# Reviewing a nanobody interface with ribonuclease VapC

The starting design was a 118-residue nanobody (VHH), modelled against the helical surface and adjoining loops of ribonuclease VapC from Pseudomonadota. Numbering runs sequentially along each chain and follows no antibody scheme. All structures and outcomes here are computed, with no experiment to confirm them.

Target sequence: MKYLLDTNVFREIGKTAPHENVVAWLKGVDDADIAISALTVREVTKGVAKFRARKQDIAQEIERRVAATFDAFVDRILPVDRDVAALWGNLLADSEKHIDDTGIAATARVHGLVLVTRTSAI

Starting nanobody: QVQLQESGGGLVQPGGSLRLSCIASGRTSGIYEMGWFRQVPGKERTFVSGILWKSGIIYYVNSVKGRFTISRDRAKNTVYLQMNSLKPEDTAVYYCAAEEIIKKTRYWGQGTQVTVSS

Predicted complex (target, then binder):
């Protein structure tokens, strides 16, 4: 396990037409080397729930795609445990701007993972 | 590469049953969903049913719920579609699909014809 995906890169996996550079990067790595944070699960789940409220007809296909993507990562979803929460809290003492991004960064640091963003994947 | 081999199609009368099988071979470790699509001439392939490979969560299109049952044998990398109470509307070429969800790659079988006609 080498990489932690940020929420925006993970969203590309669930899209019908993902950004080609993100797909190329994903094809160049072993699936076992990539993980996501439980914070990404929360953000994606929130987005799907909001979409369902507005677009019921097509929400079922999107929900299926998201569920399939979570199932693909089922053993590689990293929790906000005590060590992550403690580092996250320390980092938030400097700034509370981008709270969730800071939590994902704390997760990467605790686990010694490289954080992958759209900029770094492109 | 993943290769998919379908079997079990044929001609049946309305109300009849068929069981489709699909065996996946090759590099299957990245496959996280398998399932079935169908295609009538002049139209795009449409989703019928799928099963998530690790959790076993199952999906059906509404038109087949209660009539079709998807199942799997993980040891054989095989997915099955039991099709009961078949209707003329179910007439199509049925394609097995396997999804490399993370790599964004979908593999297709050759298709098997299902014809429901009196």
């Amino acid at each position: 396990m080498k990489y932690l995906l940020d929420t925006n890169v993970f969203r590309e996996i669930g899209k019908t037409a993902p950004h080609e550079n993100v797909v190329a990067w994903l094809k160049g790595v072993d699936d076992a080397d990539i993980a996501i944070s439980a914070l990404t699960v929360r953000e994606v789940t929130k987005g799907v729930a909001k979409f369902r409220a507005r677009k019921q007809d097509i929400a079922q296909e999107i929900e299926r795609r998201v569920a399939a993507t979570f199932d693909a990562f089922v053993d590689r979803i990293l929790p906000v445990d005590r060590d992550v929460a403690a580092l996250w809290g320390n980092l938030l003492a400097d700034s509370e701007k981008h709270i969730d991004d800071t939590g994902i960064a704390a997760t990467a640091r605790v686990h010694g993972l490289v954080l992958v963003t759209r900029t770094s994947a492109i | 590469q993943v290769q998919l081999q379908e079997s079990g199609g044929g001609l049946v009368q309305p109300g009849g049953s068929l069981r489709l099988s699909c065996i996946a071979s090759g590099r299957t470790s990245g496959i996280y969903e398998m399932g079935w699509f169908r295609q009538v001439p002049g139209k795009e392939r449409t989703f019928v049913s799928g099963i998530l490979w690790k959790s076993g969560i199952i999906y059906y299109v509404n038109s087949v719920k209660g009539r079709f049952t998807i199942s799997r044998d993980r040891a054989k990398n095989t997915v099955y579609l039991q099709m009961n109470s078949l209707k003329p509307e179910d007439t199509a070429v049925y394609y097995c699909a396997a999804e490399e969800i993370i790599k964004k790659t979908r593999y297709w079988g050759q298709g098997t014809q299902v014809t429901v006609s009196s």

CDR1 and CDR2 lay along the target helix carrying Arg64, Ala67, Ala68, Asp71 and Ala72. The binder's Glu33 formed a salt bridge with target Arg64, while its Lys54 and Ser55 hydrogen-bonded to target Asp71. In CDR3, Ile101 and Ile102 covered the far end of that helix, and Lys103 and Lys104 reached toward the target's N-terminal region.

Each mutant was built from the running best and compared with it. Substitutions always refer to the binder.

## 1. Tyr32→Lys

Tyr32→Lys, in CDR1, ranked lower than the starting design. Both side chains rested against target Ala72, so the contacts did not explain the drop. A flexible, charged lysine may simply have been a poorer cover for that small nonpolar residue.

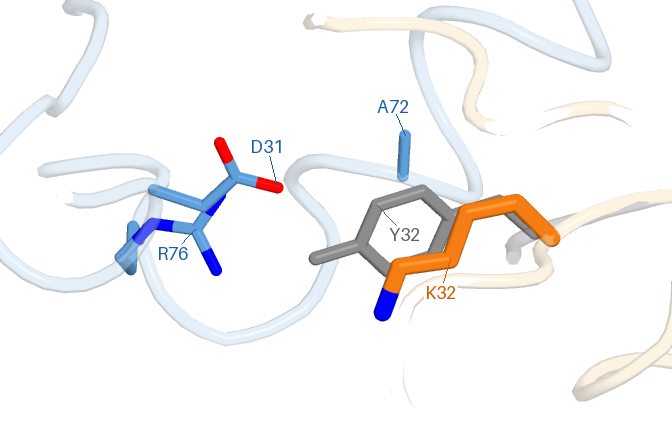
Tyr32→Lys near target Asp31, Ala72 and Arg76, with the old side chain gray, the new one orange and target residues blue. Only one of the repeated predictions is pictured each time, with dashes for its possible hydrogen bonds; the description keeps to bonds found in a majority of the models.

## 2. Leu52→Ser

Leu52→Ser, in CDR2, was predicted to be severely damaging. Leucine had lain across target Ala67, Ala68 and Asp71, and with serine the binder could not be placed reliably. Neighbouring alanines leave a low, nonpolar patch on a helix, which serine was probably too short and polar to fill.

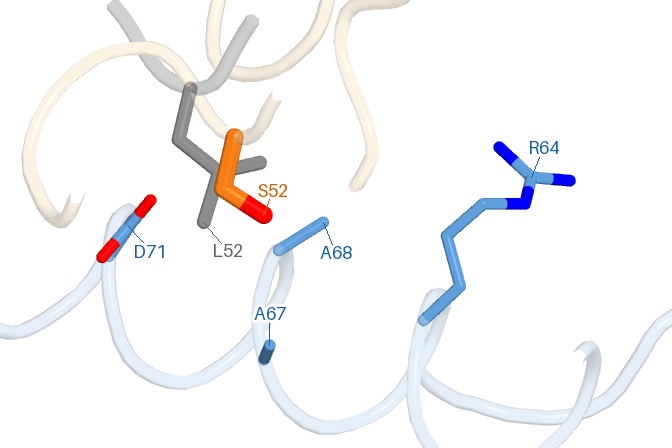
Leu52→Ser with target Arg64, Ala67, Ala68 and Asp71.

## 3. Tyr59→Arg + Arg106→Tyr

Tyr59→Arg + Arg106→Tyr ranked about level with the starting design and was not kept. Tyr59 in CDR2 had leaned on target Arg64, and Arg106 in CDR3 had held a like charge near it. Neither replacement made a lasting contact.

The binder also shifted. Its Tyr32 left target Ala72 to hydrogen-bond with Glu61 and lie against Arg64 and Arg65, while its Glu33 and framework Phe47 lost hold of Arg64. Gains and losses may have cancelled.

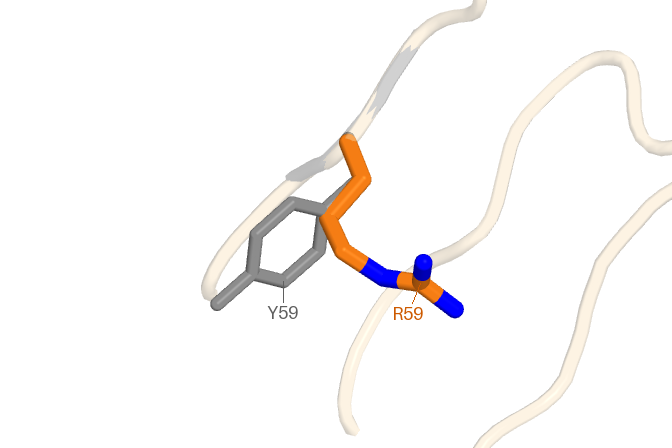
Tyr59→Arg with the old binder laid onto the new pose, where no target residue is close enough to be drawn.

## 4. Leu52→Met + Lys104→Glu

Leu52→Met + Lys104→Glu ranked far lower, and no trustworthy pose emerged. Lys104 had donated hydrogen bonds to the backbone of target Ile13 and Lys15 while lying along Ile13, Pro18 and Val23. Glutamate cannot normally donate such bonds and would bring negative charge near target Glu12. That made it a likelier cause than the conservative change at position 52, although this mutant did not separate them.

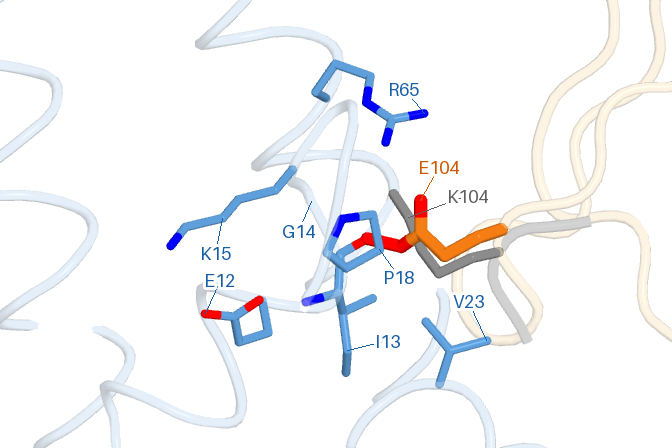
Lys104→Glu with target Glu12, Ile13, Gly14, Lys15, Pro18, Val23 and Arg65.

## 5. Lys104→Phe

Lys104→Phe was predicted to be strongly advantageous and became the running best. The ring gave up lysine's backbone hydrogen bonds, kept the contacts with target Ile13, Pro18 and Val23, and added Glu12 and Leu26. The gain came even though the binder's Ile101 lost contact with target Ala68 and Ala72.

This part of the target is largely hydrophobic. Burying a nonpolar ring there was apparently worth more than hydrogen bonds from a charged group, which is costly to draw out of water.

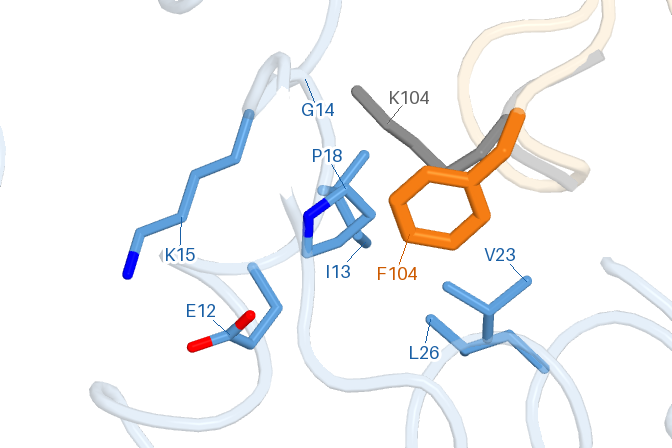
Lys104→Phe with target Glu12, Ile13, Gly14, Lys15, Pro18, Val23 and Leu26.

## 6. Glu33→Asp + Tyr59→Glu

Glu33→Asp + Tyr59→Glu fell below the running best. The shorter acid at CDR1 position 33 preserved the salt bridge with target Arg64. Glu59, however, only grazed target Gln60 and Arg64, and the binder's Phe47 came away from Arg64. An extra acid near the arginine seemed not to make up for the lost aromatic cover, though either substitution could have contributed.

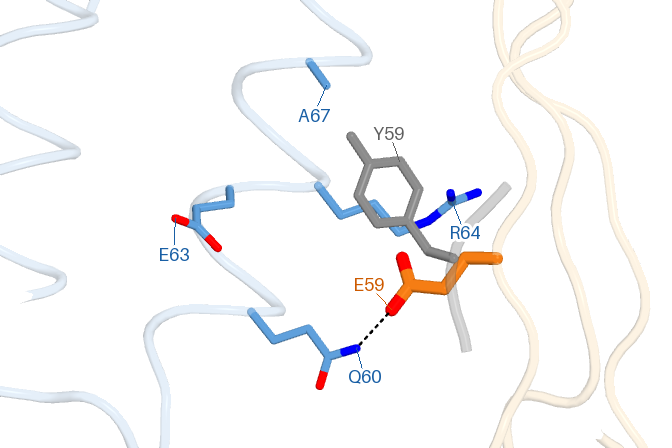
Tyr59→Glu with target Gln60, Glu63, Arg64 and Ala67.

## 7. Lys103→Gly

Lys103→Gly ranked far lower and left the binder's placement uncertain. This CDR3 lysine had hydrogen-bonded to the backbone of target Leu26 and Val29, formed a salt bridge with Asp31, and run alongside Leu26 and Lys27. Backbone carbonyls at the end of a helix, with an acid nearby, make a natural site for an ammonium group. Glycine offered nothing in its place and may also have loosened the loop.

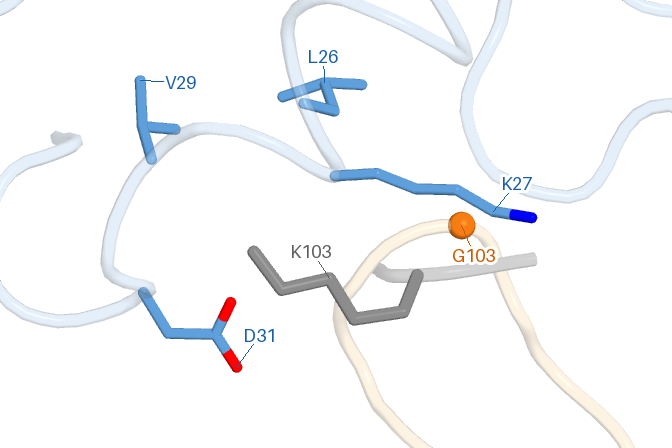
Lys103→Gly laid onto the earlier design's pose, with target Leu26, Lys27, Val29 and Asp31.

## 8. Leu52→Phe + Lys54→Tyr

Leu52→Phe + Lys54→Tyr was predicted to be damaging. Phenylalanine covered the same target residues as leucine: Ala67, Ala68 and Asp71. Lys54 had made a backbone hydrogen bond to target Asp71 and touched Val74, albeit near the like charge of Arg76, whereas tyrosine only brushed Asp71. The binder's Ser55 also lost its backbone bond to Asp71. One or both rings may have pushed CDR2 out of its hydrogen-bonding position.

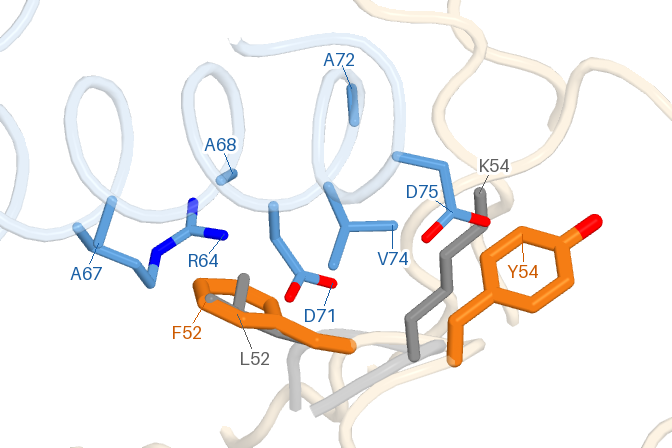
Leu52→Phe + Lys54→Tyr with target Arg64, Ala67, Ala68, Asp71, Ala72, Val74 and Asp75.

## 9. Phe104→Tyr + Thr105→Ala

Phe104→Tyr + Thr105→Ala ranked far below the running best. Tyrosine kept the ring's contacts and added hydrogen bonds to the backbone of target Glu12 and Ile13, while position 105 had no consistent contact before or after. Nothing in these contacts accounted for so large a loss. Burying the hydroxyl may have been costly, or threonine may have supported the shape of CDR3.

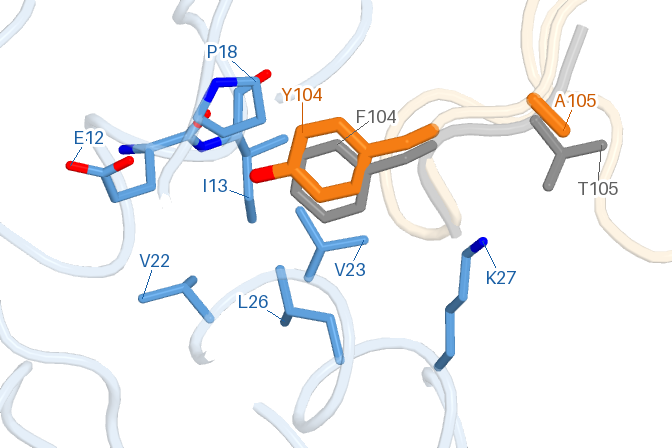
Phe104→Tyr + Thr105→Ala with target Glu12, Ile13, Pro18, Val22, Val23, Leu26 and Lys27.

## 10. Phe104→Arg

Phe104→Arg ranked lower. Arginine behaved much like the original lysine, bonding to the backbone of target Ile13 and Lys15 and lying against Ile13, Pro18 and Val23. It lost the ring's contacts with Glu12 and Leu26, although the binder's Ile101 regained target Ala68. As a lone substitution, it strengthened the inference that this site favored nonpolar filling over hydrogen bonding.

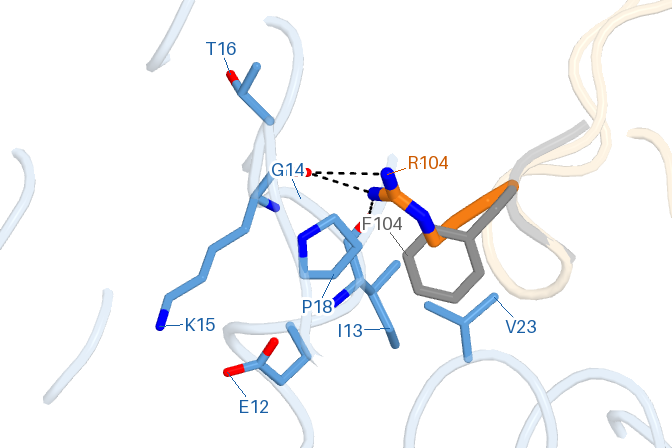
Phe104→Arg with target Glu12, Ile13, Gly14, Lys15, Thr16, Pro18 and Val23.

## 11. Lys54→Arg

Lys54→Arg was predicted to be tolerated, with no clear gain, so lysine stayed. Arginine retained the backbone hydrogen bond to target Asp71 and the contact with Val74. It also leaned on Asp71 and formed a salt bridge with Asp75, as lysine had in the starting model. Either long, basic side chain seemed to serve, perhaps because ion pairs at a wet interface edge add little.

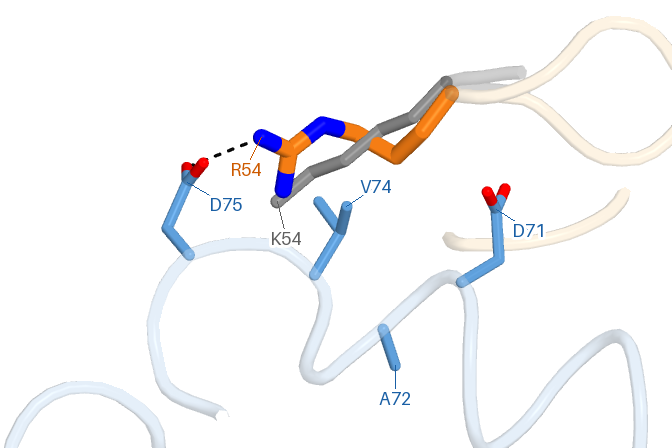
Lys54→Arg with target Asp71, Ala72, Val74 and Asp75.

## 12. Leu52→Phe + Phe104→Tyr

Leu52→Phe + Phe104→Tyr was predicted to be highly damaging. No dependable pose remained to compare with leucine's seat on target Ala67, Ala68 and Asp71, or with phenylalanine's in the hydrophobic site. Both substitutions had appeared in lower-ranking mutants, but neither was tried alone. The steep fall in both Tyr104 mutants cast suspicion on the hydroxyl without isolating it.

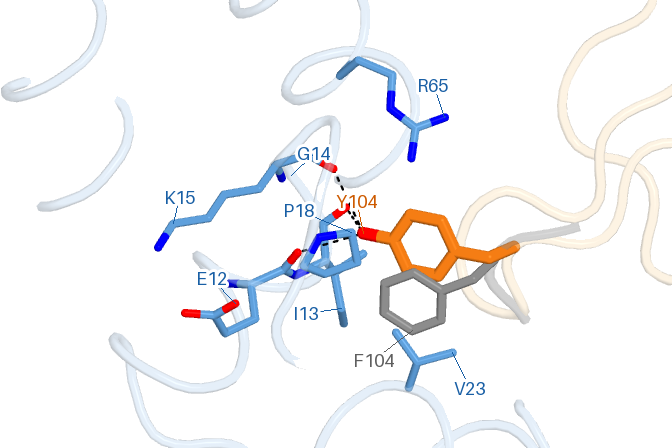
Phe104→Tyr with target Glu12, Ile13, Gly14, Lys15, Pro18, Val23 and Arg65.

## 13. Lys103→Trp

With Lys103→Trp the design ranked much lower, and its pose could not be established. Tryptophan has ample surface, but cannot reproduce lysine's salt bridge to target Asp31 together with its bonds to the Leu26 and Val29 backbone. Since a very large and a very small replacement both did badly, the charged tip was probably what mattered.

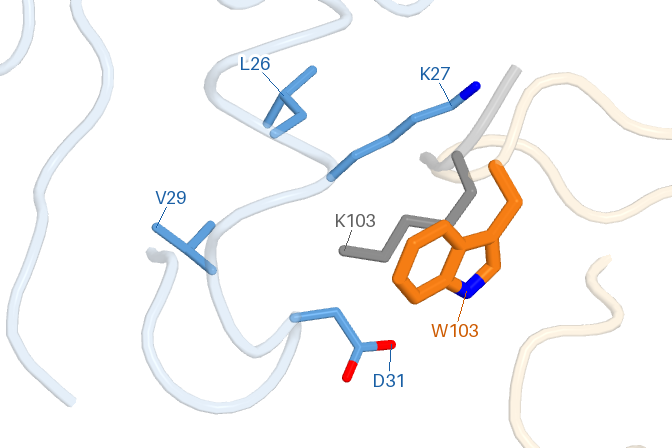
Lys103→Trp with target Leu26, Lys27, Val29 and Asp31.

## 14. Tyr59→Phe + Glu99→Trp

Tyr59→Phe + Glu99→Trp ranked higher and was carried forward as the running best. Phe59 kept the contact with target Arg64 and extended it to Ala67. In CDR3, where Glu99 had made no stable contact, tryptophan reached target Gly14, Arg65 and Ala68. The binder's Ile101 also settled against target Ile13 and Ala68.

Flat rings can lie close against glycine, alanine and the aliphatic stem of arginine. The broader coverage plausibly explained the gain, but credit belonged to the pair.

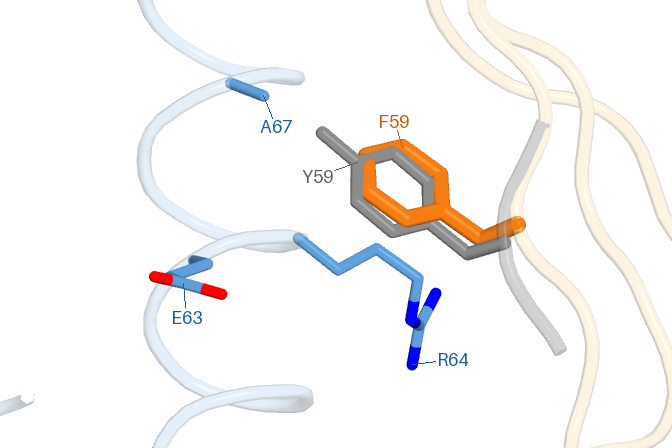
Tyr59→Phe with target Glu63, Arg64 and Ala67.

## 15. Lys54→Asn + Ser55→Gly

Lys54→Asn + Ser55→Gly dropped far down the ranking. The original CDR2 residues had both hydrogen-bonded to target Asp71, with lysine also reaching Val74 and Asp75. Their replacements made only glancing contact with Asp71. Farther off, the binder's Trp99 and Ile101 lost target Gly14, and its Arg106 approached the like charge of target Arg65. Releasing the Asp71 anchor may therefore have unsettled CDR3 as well.

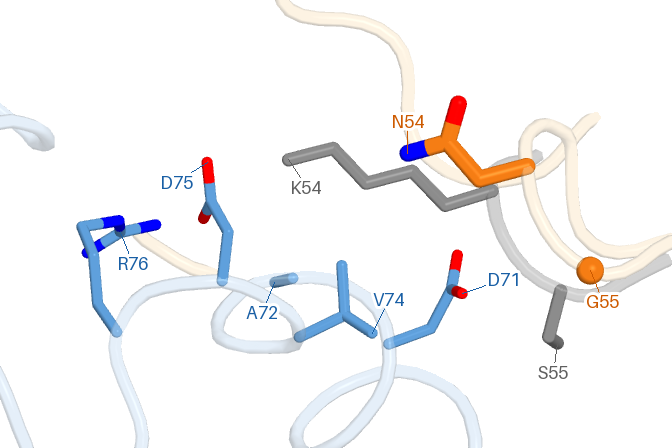
Lys54→Asn + Ser55→Gly with target Asp71, Ala72, Val74, Asp75 and Arg76.

## 16. Tyr32→Ser + Leu52→Met

Tyr32→Ser + Leu52→Met was predicted to be advantageous and became the running best. Serine gave up a hydrogen bond that tyrosine had by then formed with target Asp31, but touched Ala68 as well as Ala72. Methionine kept leucine's contacts with target Ala67, Ala68 and Asp71.

Elsewhere, the binder's Glu33 lay against target Arg64, its Phe59 reached Glu63, and its Tyr60 made a backbone hydrogen bond to Gln60, while its Lys103 lost nonpolar contact with Leu26. A smaller residue at 32 and a more pliable one at 52 may together have let the binder sit closer along the helix. The result also pointed toward Glu104 as the problem in mutant 4, though the backgrounds differed.

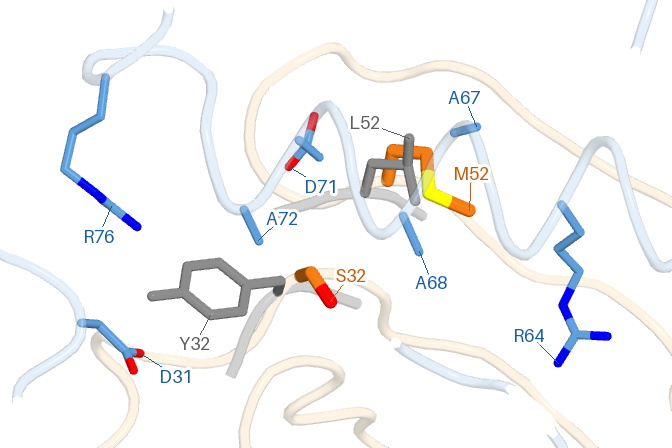
Tyr32→Ser + Leu52→Met with target Asp31, Arg64, Ala67, Ala68, Asp71, Ala72 and Arg76.

## 17. Phe59→Asn + Lys103→Tyr

Phe59→Asn + Lys103→Tyr ranked far lower. Asparagine scarcely reached target Arg64, where phenylalanine had spanned Glu63, Arg64 and Ala67. Tyr103 lay against target Leu26, Lys27 and Asp31 and bonded to the backbone of Val29 and Asp31, but the salt bridge was gone. The binder's Ser32 and Glu33 also lost close packing against the helix. Both substitutions removed apparently useful chemistry, and their shares could not be separated.

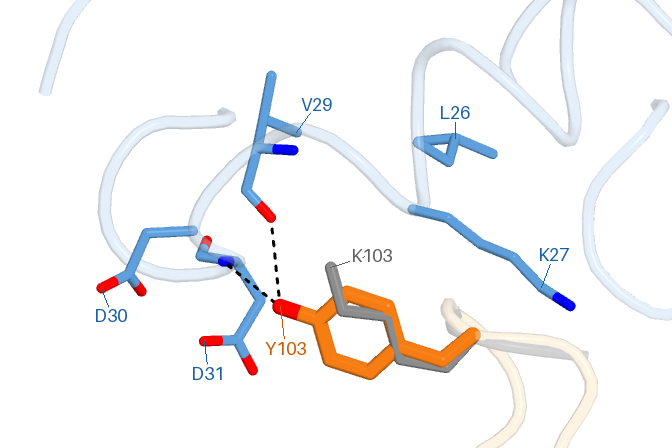
Lys103→Tyr with target Leu26, Lys27, Val29, Asp30 and Asp31.

## The resulting design

Mutant 16 was the best overall, carrying Tyr32→Ser + Leu52→Met + Tyr59→Phe + Glu99→Trp + Lys104→Phe. It ranked far higher than the starting design, and its interface was predicted with confidence.

Final nanobody: QVQLQESGGGLVQPGGSLRLSCIASGRTSGISEMGWFRQVPGKERTFVSGIMWKSGIIFYVNSVKGRFTISRDRAKNTVYLQMNSLKPEDTAVYYCAAWEIIKFTRYWGQGTQVTVSS

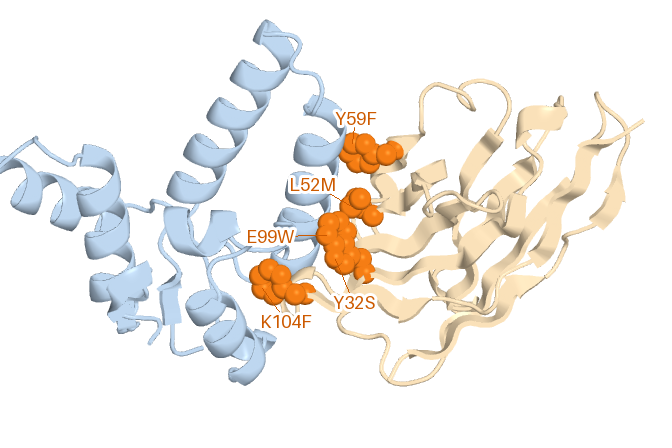
The whole final complex, with the target pale blue, the binder pale orange and side chains that differ from the start as orange spheres.

## What this target wants from a binder

The predictions favored two neighbouring CDR3 anchors with opposite chemistry. Position 104 did best with phenylalanine, a nonpolar ring among target Ile13, Pro18, Val23 and Leu26. Position 103 did best with lysine, addressing target Asp31 and the backbone of Leu26 and Val29. The binder's Ile101 and Ile102 supplied further hydrophobic contact but were never varied.

Along the helix, the predictions favored methionine or leucine at binder position 52, over target Ala67 and Ala68. At target Asp71 they favored lysine or arginine at position 54, with Ser55 beside it. Target Arg64 was held by the binder's Glu33 and flanked by its Phe47 and Phe59. Phe59 with Trp99, and Ser32 with Met52, were supported only as pairs.

The substitutions to avoid, on these predictions, were those that replaced Lys103, put a charge at 104, shrank 52 to serine, placed lysine at 32 or loosened CDR2 from target Asp71. Tyr104, Phe52 and nonaromatic residues at 59 never featured in an improvement, though they were tested only in combination. Extra hydrogen bonds did not by themselves raise a design's rank: the predictions favored keeping the polar anchors and covering the nonpolar surface between and beside them.